The target is a HEAT repeat domain-containing protein from a Gammaproteobacteria bacterium, possibly a single domain of it: MNREEMFMQLMAVARETPETRRQLVTILSQEAFHRQSLLGTLLEDLRMRGAPVEFIECIGFLRDDDTAARALELLRG

The starting antibody Fv, numbered sequentially along each chain: VH: EVQLQQSGPELVKPGASVKISCKASGYTFTKHAMNWVKQSPEKSLEWIGEMYIRLDESTYNQNFKAKATLTVDQSSSTAYMQLKSLTSEDSAVYYCARGLISKTFSGYRGMDVWGTGTTVTVSS VL: DIQMTQSPASLSASVGATVTITCRTSENIDNRLAWYQQRQGKSPQLLVYAASTLADGVPSRFSGSGSGTQYSLKINSLQSEDVARYYCQHFFGLPWTFGGGTQLEIK

The predicted pose of the binder on its target:
């Protein structure tokens, strides 16, 4: 999958999983410094648990401001 | 067709550093995480760490954090591992190993293609 | 660290026999376990992942099973080319430790 396909798959999975959607909306609603810090912590937890590589990478992409804004719009809508 | 070709054997003195290369071919290099594994007679197989190539970020086994540094050159499809401050305990065969692709975010881990191996011998 | 205990450490069996290698874990790893085969002088090869999923190209006489803290690799109709050392590895929490290996020989 390319980055856009991975992003859209993450959005689809999050919309179908209420707890994941809620967690991501909470993180993505923060200002950039706190969002990036919270995502860093989430990534560390996911890596420690051996989460799927593409899921980890997609969460890592959300540290980018434009990607985060787009994700928040899709998850709230 | 999928291959991970590693650099040749290294004979080095205590205290030195080595950098092992792992050249990938036959697949899209960035789609897979790259793992590194040590094989020694005493401890058998030990997982060293994993490189998330799209992120250019690594996760390490705590026991190797002070020993190993993982890097990649995406333009040449090559992963590297540097080992520093070598001692006789570092004498081993080192492998790079490609991580499985999950077709969904619910997949599992595993190392589906292993490199050719690089023997490092630290003279006593 | 999660401890991975393989048994037996070595075994010998005749061509055509069925053999089973076990991997016990110090805590529940939720089927996040792989099995590898390493023939002498060669790199390891993946046999099974997710405890029971056979990797592409692996003969169907290999199978994985188990859950929780106990996992097994079964080889039906043992062939001479199955002489190798077999390892389990978990992917539940860091570090991702391996078992100590099991050496399989033909009688």

All structures and binding effects here are model predictions, not experimental findings.

Q: I need a binder at least as good as the starting design. Is VH Phe105→Trp + VL Leu94→Ile predicted to clear that bar?

A: No, it falls far short. VH Phe105, in CDR-H3, lies against target Gln9, Leu10, Val13, Glu54 and Phe55, a largely hydrophobic helical patch. VL Leu94, in CDR-L3, packs against target Met48 and shares a backbone hydrogen bond with it. Both mutations preserve hydrophobicity, yet the mutant has no reliable pose, and the contacts do not say why.

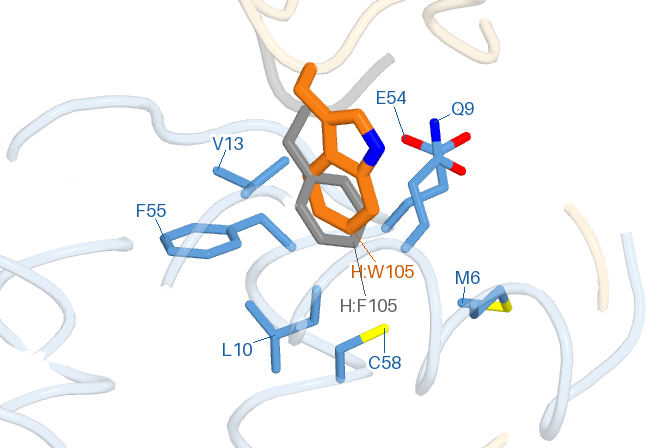
VH Phe105→Trp near target Leu10, Val13 and Phe55, with the old side chain gray, the new one orange and target residues blue. The close-ups each come from a single predicted structure, whose polar contacts are dashed; the text goes by what most predictions agree on, which may be fewer bonds.

Q: Is predicted binding lower or higher after VH Ser58→Ala + VH Phe105→Trp?

A: Lower, so the starting design stays. VH Ser58, in CDR-H2, only grazes target Arg47, and again the mutant cannot be placed with confidence. Both mutants contain VH Trp105, but neither tests it alone.

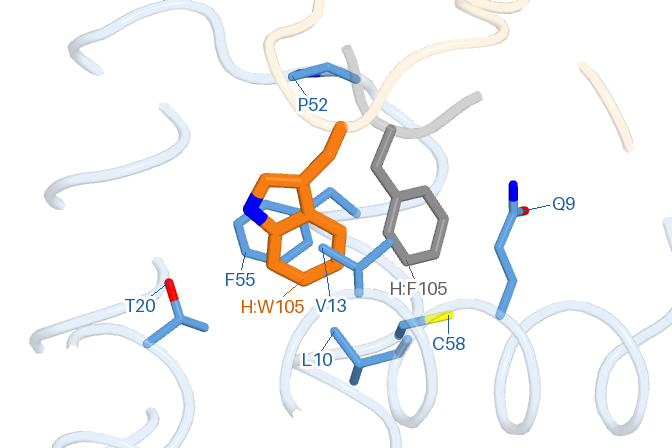
VH Phe105→Trp overlaid on the earlier pose, near target Leu10, Val13 and Phe55.

Q: True or false: VH Ile101→Gln + VH Phe105→Pro is expected to favor binding.

A: True, and both mutations are carried forward. In CDR-H3, VH Ile101 brushed target Glu54, while Gln101 has no lasting contact. VH Pro105 gives up the hydrophobic patch and hydrogen-bonds through its backbone to target Arg49. The pose shifts, bringing VH Ser102 against the target's Gly50–Pro52 loop. Losses include VH Ala33's packing on target Val53 and VH Arg54's salt bridge to target Glu57. The new grip on the loop may outweigh them.

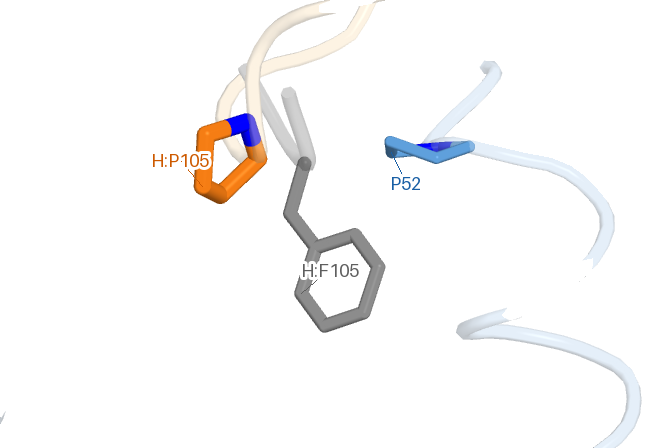
VH Phe105→Pro near target Pro52, with the earlier binder overlaid on the mutant's pose.

Q: Is VH Thr59→Asp predicted to be at least as good as the best design so far?

A: No, it is far worse. VH Thr59, in CDR-H2, lightly touches target Arg47. Aspartate might seem a natural partner for that arginine, but no dependable pose emerges. One possibility is that it crowds negative charge beside VH Glu57, which already pairs with target Arg47.

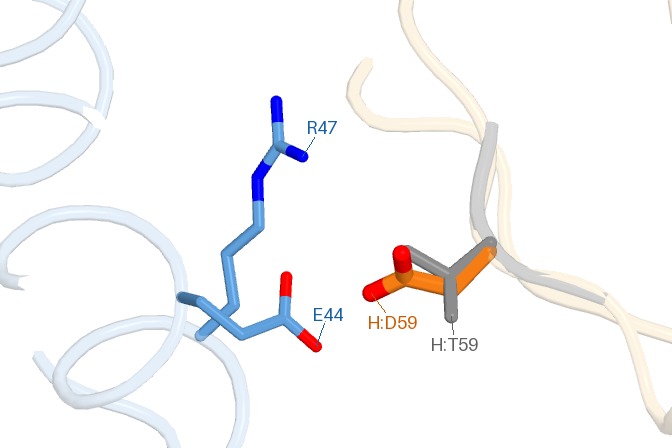
VH Thr59→Asp overlaid on the earlier pose, near target Glu44 and Arg47.

Q: Does modelled binding fall or rise after VH Glu57→Arg + VL Phe91→Arg?

A: It falls sharply, leaving the pose uncertain. VH Glu57, in CDR-H2, forms salt bridges with target Arg47 and Arg63, so reversing its charge probably turns attraction into repulsion. VL Phe91, in CDR-L3, only skims target Met48, but a charge there could also contribute.

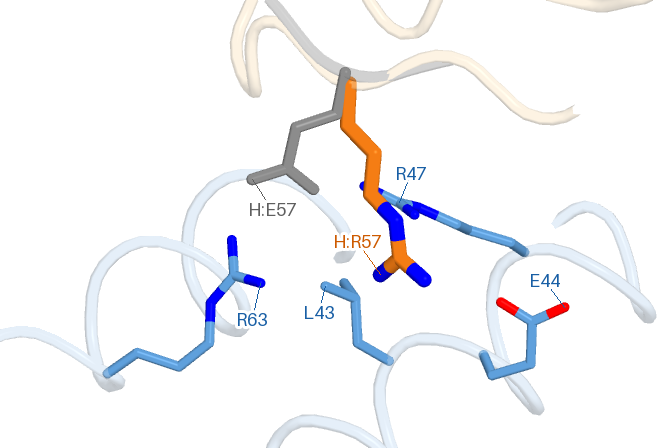
VH Glu57→Arg overlaid on the earlier pose, near target Arg47 and Arg63.

Q: True or false: VH Arg54→Asn + VH Pro105→Arg + VH Gly107→Arg is predicted to favor binding.

A: False; it is strongly disfavored, with no trustworthy pose. VH Arg54, in CDR-H2, hydrogen-bonds to the backbone of target Met1 and packs against target Met6 and Glu57. Asparagine may be too short to do this. Both new CDR-H3 arginines replace compact residues near target Arg49, where bulk and like charge could be unwelcome.

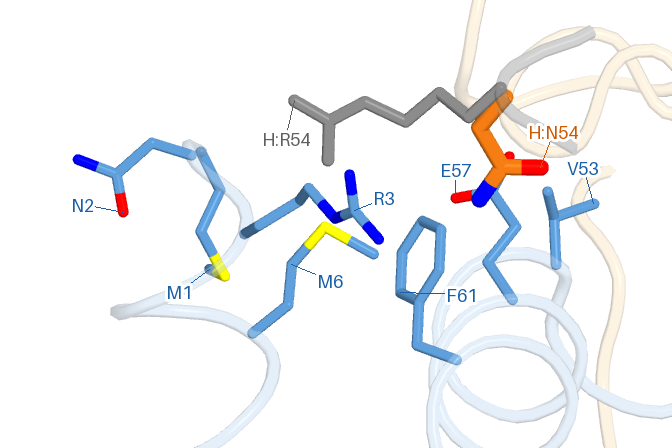
VH Arg54→Asn overlaid on the earlier pose, near target Met1, Met6 and Glu57.

Q: Is VH Arg54→Lys + VH Ser102→Asn + VH Arg109→Lys expected to match the best design so far?

A: No, it falls well short and cannot be confidently placed. All three original residues hydrogen-bond to target backbone: VH Arg54 at Met1, VH Ser102 at Gly50 and VH Arg109, in CDR-H3, at Arg47. Lysine keeps the charge but lacks arginine's broad hydrogen-bonding head. That may matter, though no mutation is isolated here.

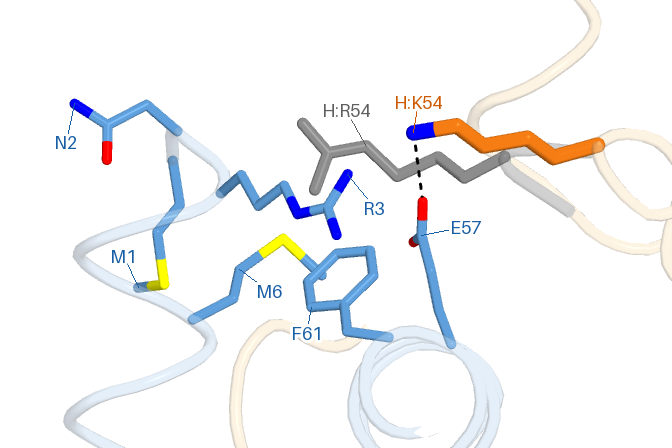
VH Arg54→Lys near target Met1, Met6 and Glu57.

Q: Is computed binding lower or higher after VL Leu94→Tyr?

A: Neither; it is essentially the same, and leucine is kept. Tyrosine packs against target Met48 as leucine does, suggesting room for different bulky side chains. A new hydrogen bond from VH Gln101 to target Glu54 brings no evident gain.

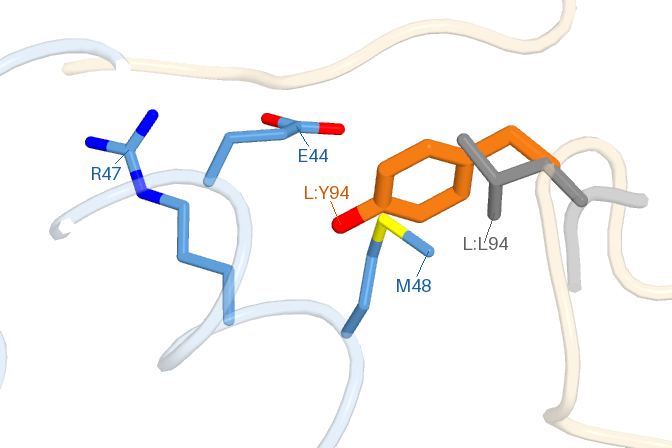
VL Leu94→Tyr near target Glu44, Arg47 and Met48.

Q: True or false: VH Pro105→Ser + VH Tyr108→His is expected to favor binding.

A: False; it greatly disfavors it, and no reliable pose is found. These CDR-H3 residues use their backbones to bind target Arg49 and, for VH Tyr108, target Gly50 too. The replacements could in principle keep those bonds, so the cause may be a change in loop shape.

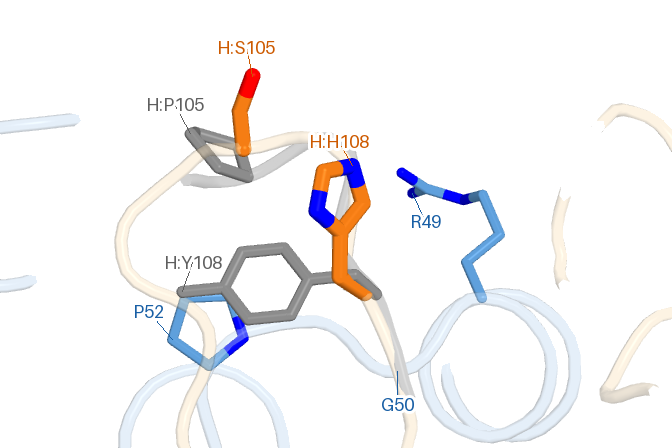
VH Pro105→Ser + VH Tyr108→His overlaid on the earlier pose, near target Arg49, Gly50 and Pro52.

Q: Is VH Pro105→Trp + VL Gly93→Asn predicted to equal the best design so far?

A: Yes, and it surpasses it, so both mutations are kept. VH Trp105 trades the backbone bond to target Arg49 for packing against target Gln9, Leu10, Val13, Glu54, Phe55 and Cys58, and hydrogen-bonds to that Gln9. VL Asn93, in CDR-L3, only grazes target Met48 and Arg49. The pose shifts: VH Ser102 releases the target loop, VH Ala33 returns to target Val53, and VH Arg54 regains its salt bridge and meets target Phe61.

A broad indole suits this hydrophobic patch, yet it appeared in two poorer mutants. Its value seems to depend on context, perhaps VH Gln101 or VL Asn93.

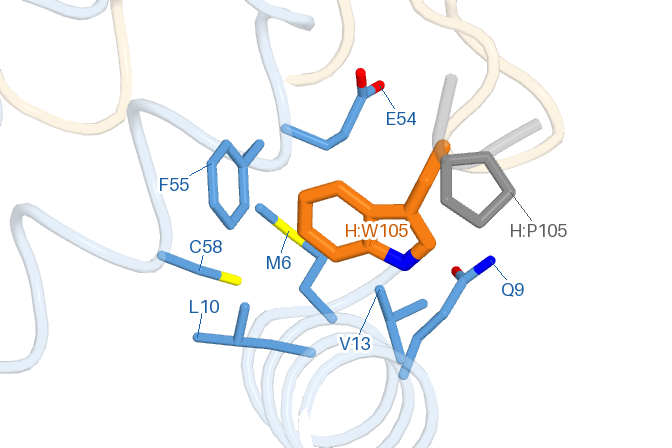
VH Pro105→Trp near target Gln9, Leu10, Val13 and Phe55, with the earlier binder overlaid on the mutant's pose.

Q: Is predicted binding weaker or stronger after VH Leu55→Trp + VL Leu94→Lys?

A: Much weaker, with no dependable pose. VH Leu55, in CDR-H2, rests against target Glu57, Gly60 and Phe61, where tryptophan may be too large. VL Lys94 puts a charge where leucine packed against target Met48. Either could be responsible.

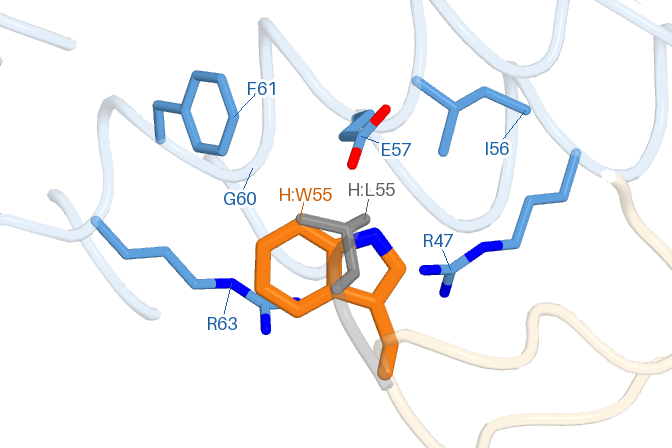
VH Leu55→Trp near target Glu57, Gly60 and Phe61.

Q: True or false: VH Ser102→Asp is predicted to favor binding.

A: True, and this becomes the best design so far. Serine brushed target Met1 and Glu54, whereas aspartate brushes target Pro52. The benefit appears indirect: VH Arg54 gains a salt bridge to target Glu54, and VH Trp105 extends its packing to target Met1 and Pro52. VL Arg32 loses a hydrogen bond to the backbone of target Arg49.

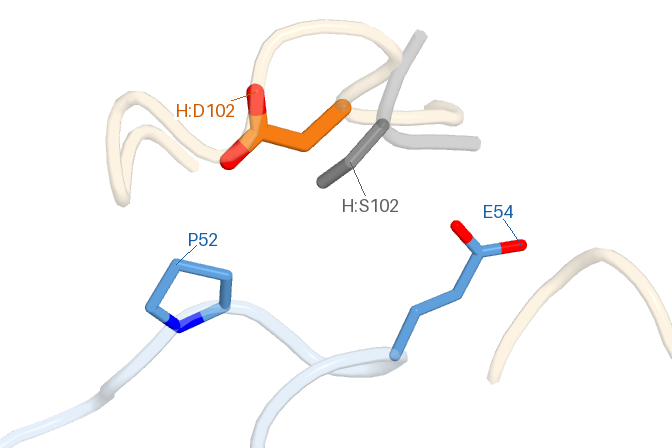
VH Ser102→Asp near target Pro52 and Glu54.

Q: Does VH Arg54→Tyr + VL Phe92→Tyr hold level with the best design so far in the predictions?

A: No, it falls short. VH Tyr54 keeps the packing against target Met6, Glu57 and Phe61, but loses the hydrogen bond to target Met1 and the salt bridges to target Glu54 and Glu57. VL residue 92, in CDR-L3, stays peripheral near target Arg49, so the lost polar bonds are the likelier cause.

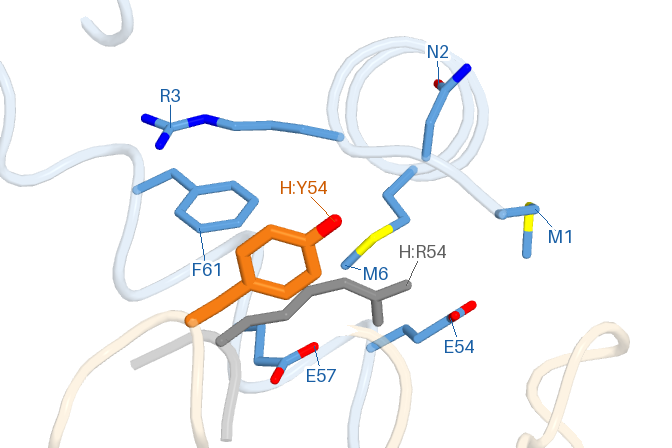
VH Arg54→Tyr near target Met1, Glu54, Glu57 and Phe61.

Q: Is modelled binding lower or higher after VH Tyr52→Phe + VH Ser58→Ala + VL Leu94→Ile?

A: Higher, and all three are carried forward. VH Phe52, in CDR-H2, packs against target Arg47, Val53 and Ile56 as tyrosine did. VH Ala58 still grazes target Arg47, and VL Ile94 keeps both its packing and backbone bond with target Met48. The unchanged contacts leave the gain unexplained, though shedding a hydroxyl beside valine and isoleucine could help.

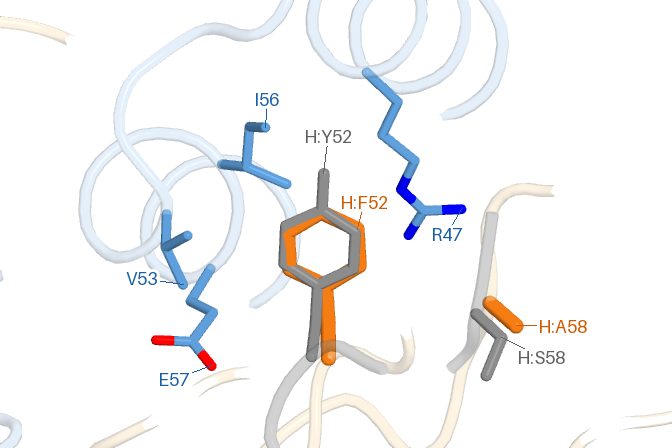
VH Tyr52→Phe + VH Ser58→Ala near target Arg47, Val53 and Ile56.

Q: True or false: VH Glu50→Trp + VH Ala58→Ser + VH Gly107→Ala is expected to favor binding.

A: False; it is heavily disfavored and its pose is uncertain. All three sites touch the target only lightly: VH Glu50, in CDR-H2, at Val53, VH Ala58 at Arg47, and VH Gly107 at Gly50 and Pro52. Serine was tolerated earlier, so suspicion falls on tryptophan's bulk or the loss of a flexible glycine.

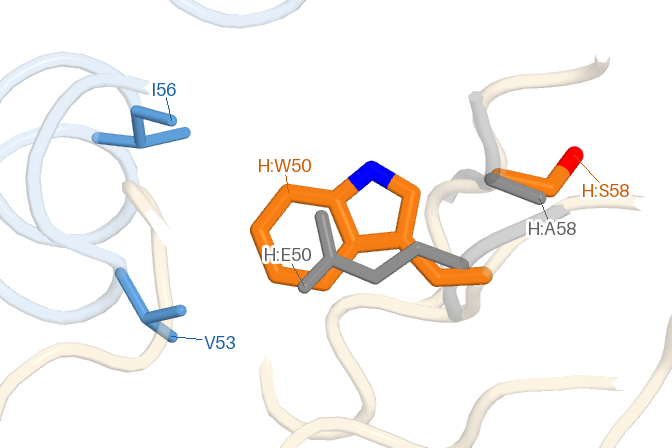
VH Glu50→Trp + VH Ala58→Ser overlaid on the earlier pose, near target Val53 and Ile56.

Q: Is VH Leu55→Phe + VH Gly107→Lys + VL Asn93→Asp predicted to be at least as good as the best design so far?

A: No, it is far behind and lacks a reliable pose. An aromatic ring again replaces the leucine facing target Gly60 and Phe61, and the glycine beside the target loop again gains a side chain. Either may crowd the interface, while VL Asp93 adds a charge of unknown effect near target Met48 and Arg49.

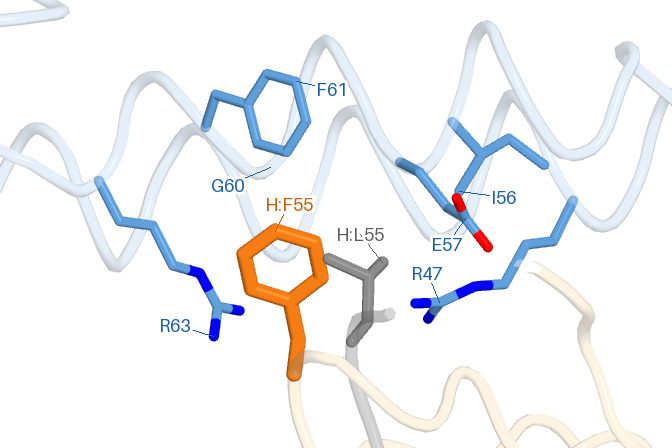
VH Leu55→Phe near target Glu57, Gly60 and Phe61.

The best design overall carries VH Tyr52→Phe + Ser58→Ala + Ile101→Gln + Ser102→Asp + Phe105→Trp and VL Gly93→Asn + Leu94→Ile. Its interface is confidently modelled, and it is predicted to bind far better than the start: VH: EVQLQQSGPELVKPGASVKISCKASGYTFTKHAMNWVKQSPEKSLEWIGEMFIRLDEATYNQNFKAKATLTVDQSSSTAYMQLKSLTSEDSAVYYCARGLQDKTWSGYRGMDVWGTGTTVTVSS VL: DIQMTQSPASLSASVGATVTITCRTSENIDNRLAWYQQRQGKSPQLLVYAASTLADGVPSRFSGSGSGTQYSLKINSLQSEDVARYYCQHFFNIPWTFGGGTQLEIK

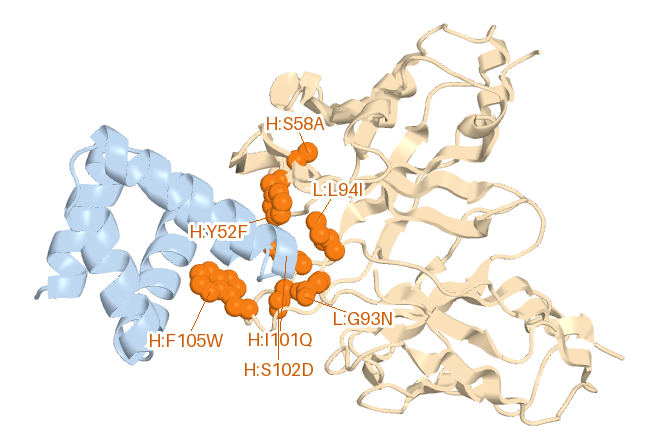
The whole final complex, with the target pale blue, the binder pale orange and side chains that differ from the start as orange spheres.

For this target, the predictions favor hydrophobic packing flanked by complementary charges. In the final context, VH Trp105 covers the patch around target Leu10, Val13 and Phe55, helped indirectly by VH Asp102. Small VH Ala33 and aromatic VH Phe52 meet target Val53, VH Leu55 fits against target Gly60 and Phe61, and VL 94 suits a bulky, uncharged residue against target Met48. VH 54 favors arginine for target Glu54 and Glu57, VH 57 favors an acid for target Arg47 and Arg63, and VH Arg109 holds the backbone of target Gly50 and Ala51.

The clearest thing to avoid is aspartate at VH 59, which was tested alone. On weaker evidence from combined mutations, the predictions also discourage replacing VH Arg54 or Gly107, reversing the charge at VH 57, aromatic rings at VH 55 and lysine at VL 94.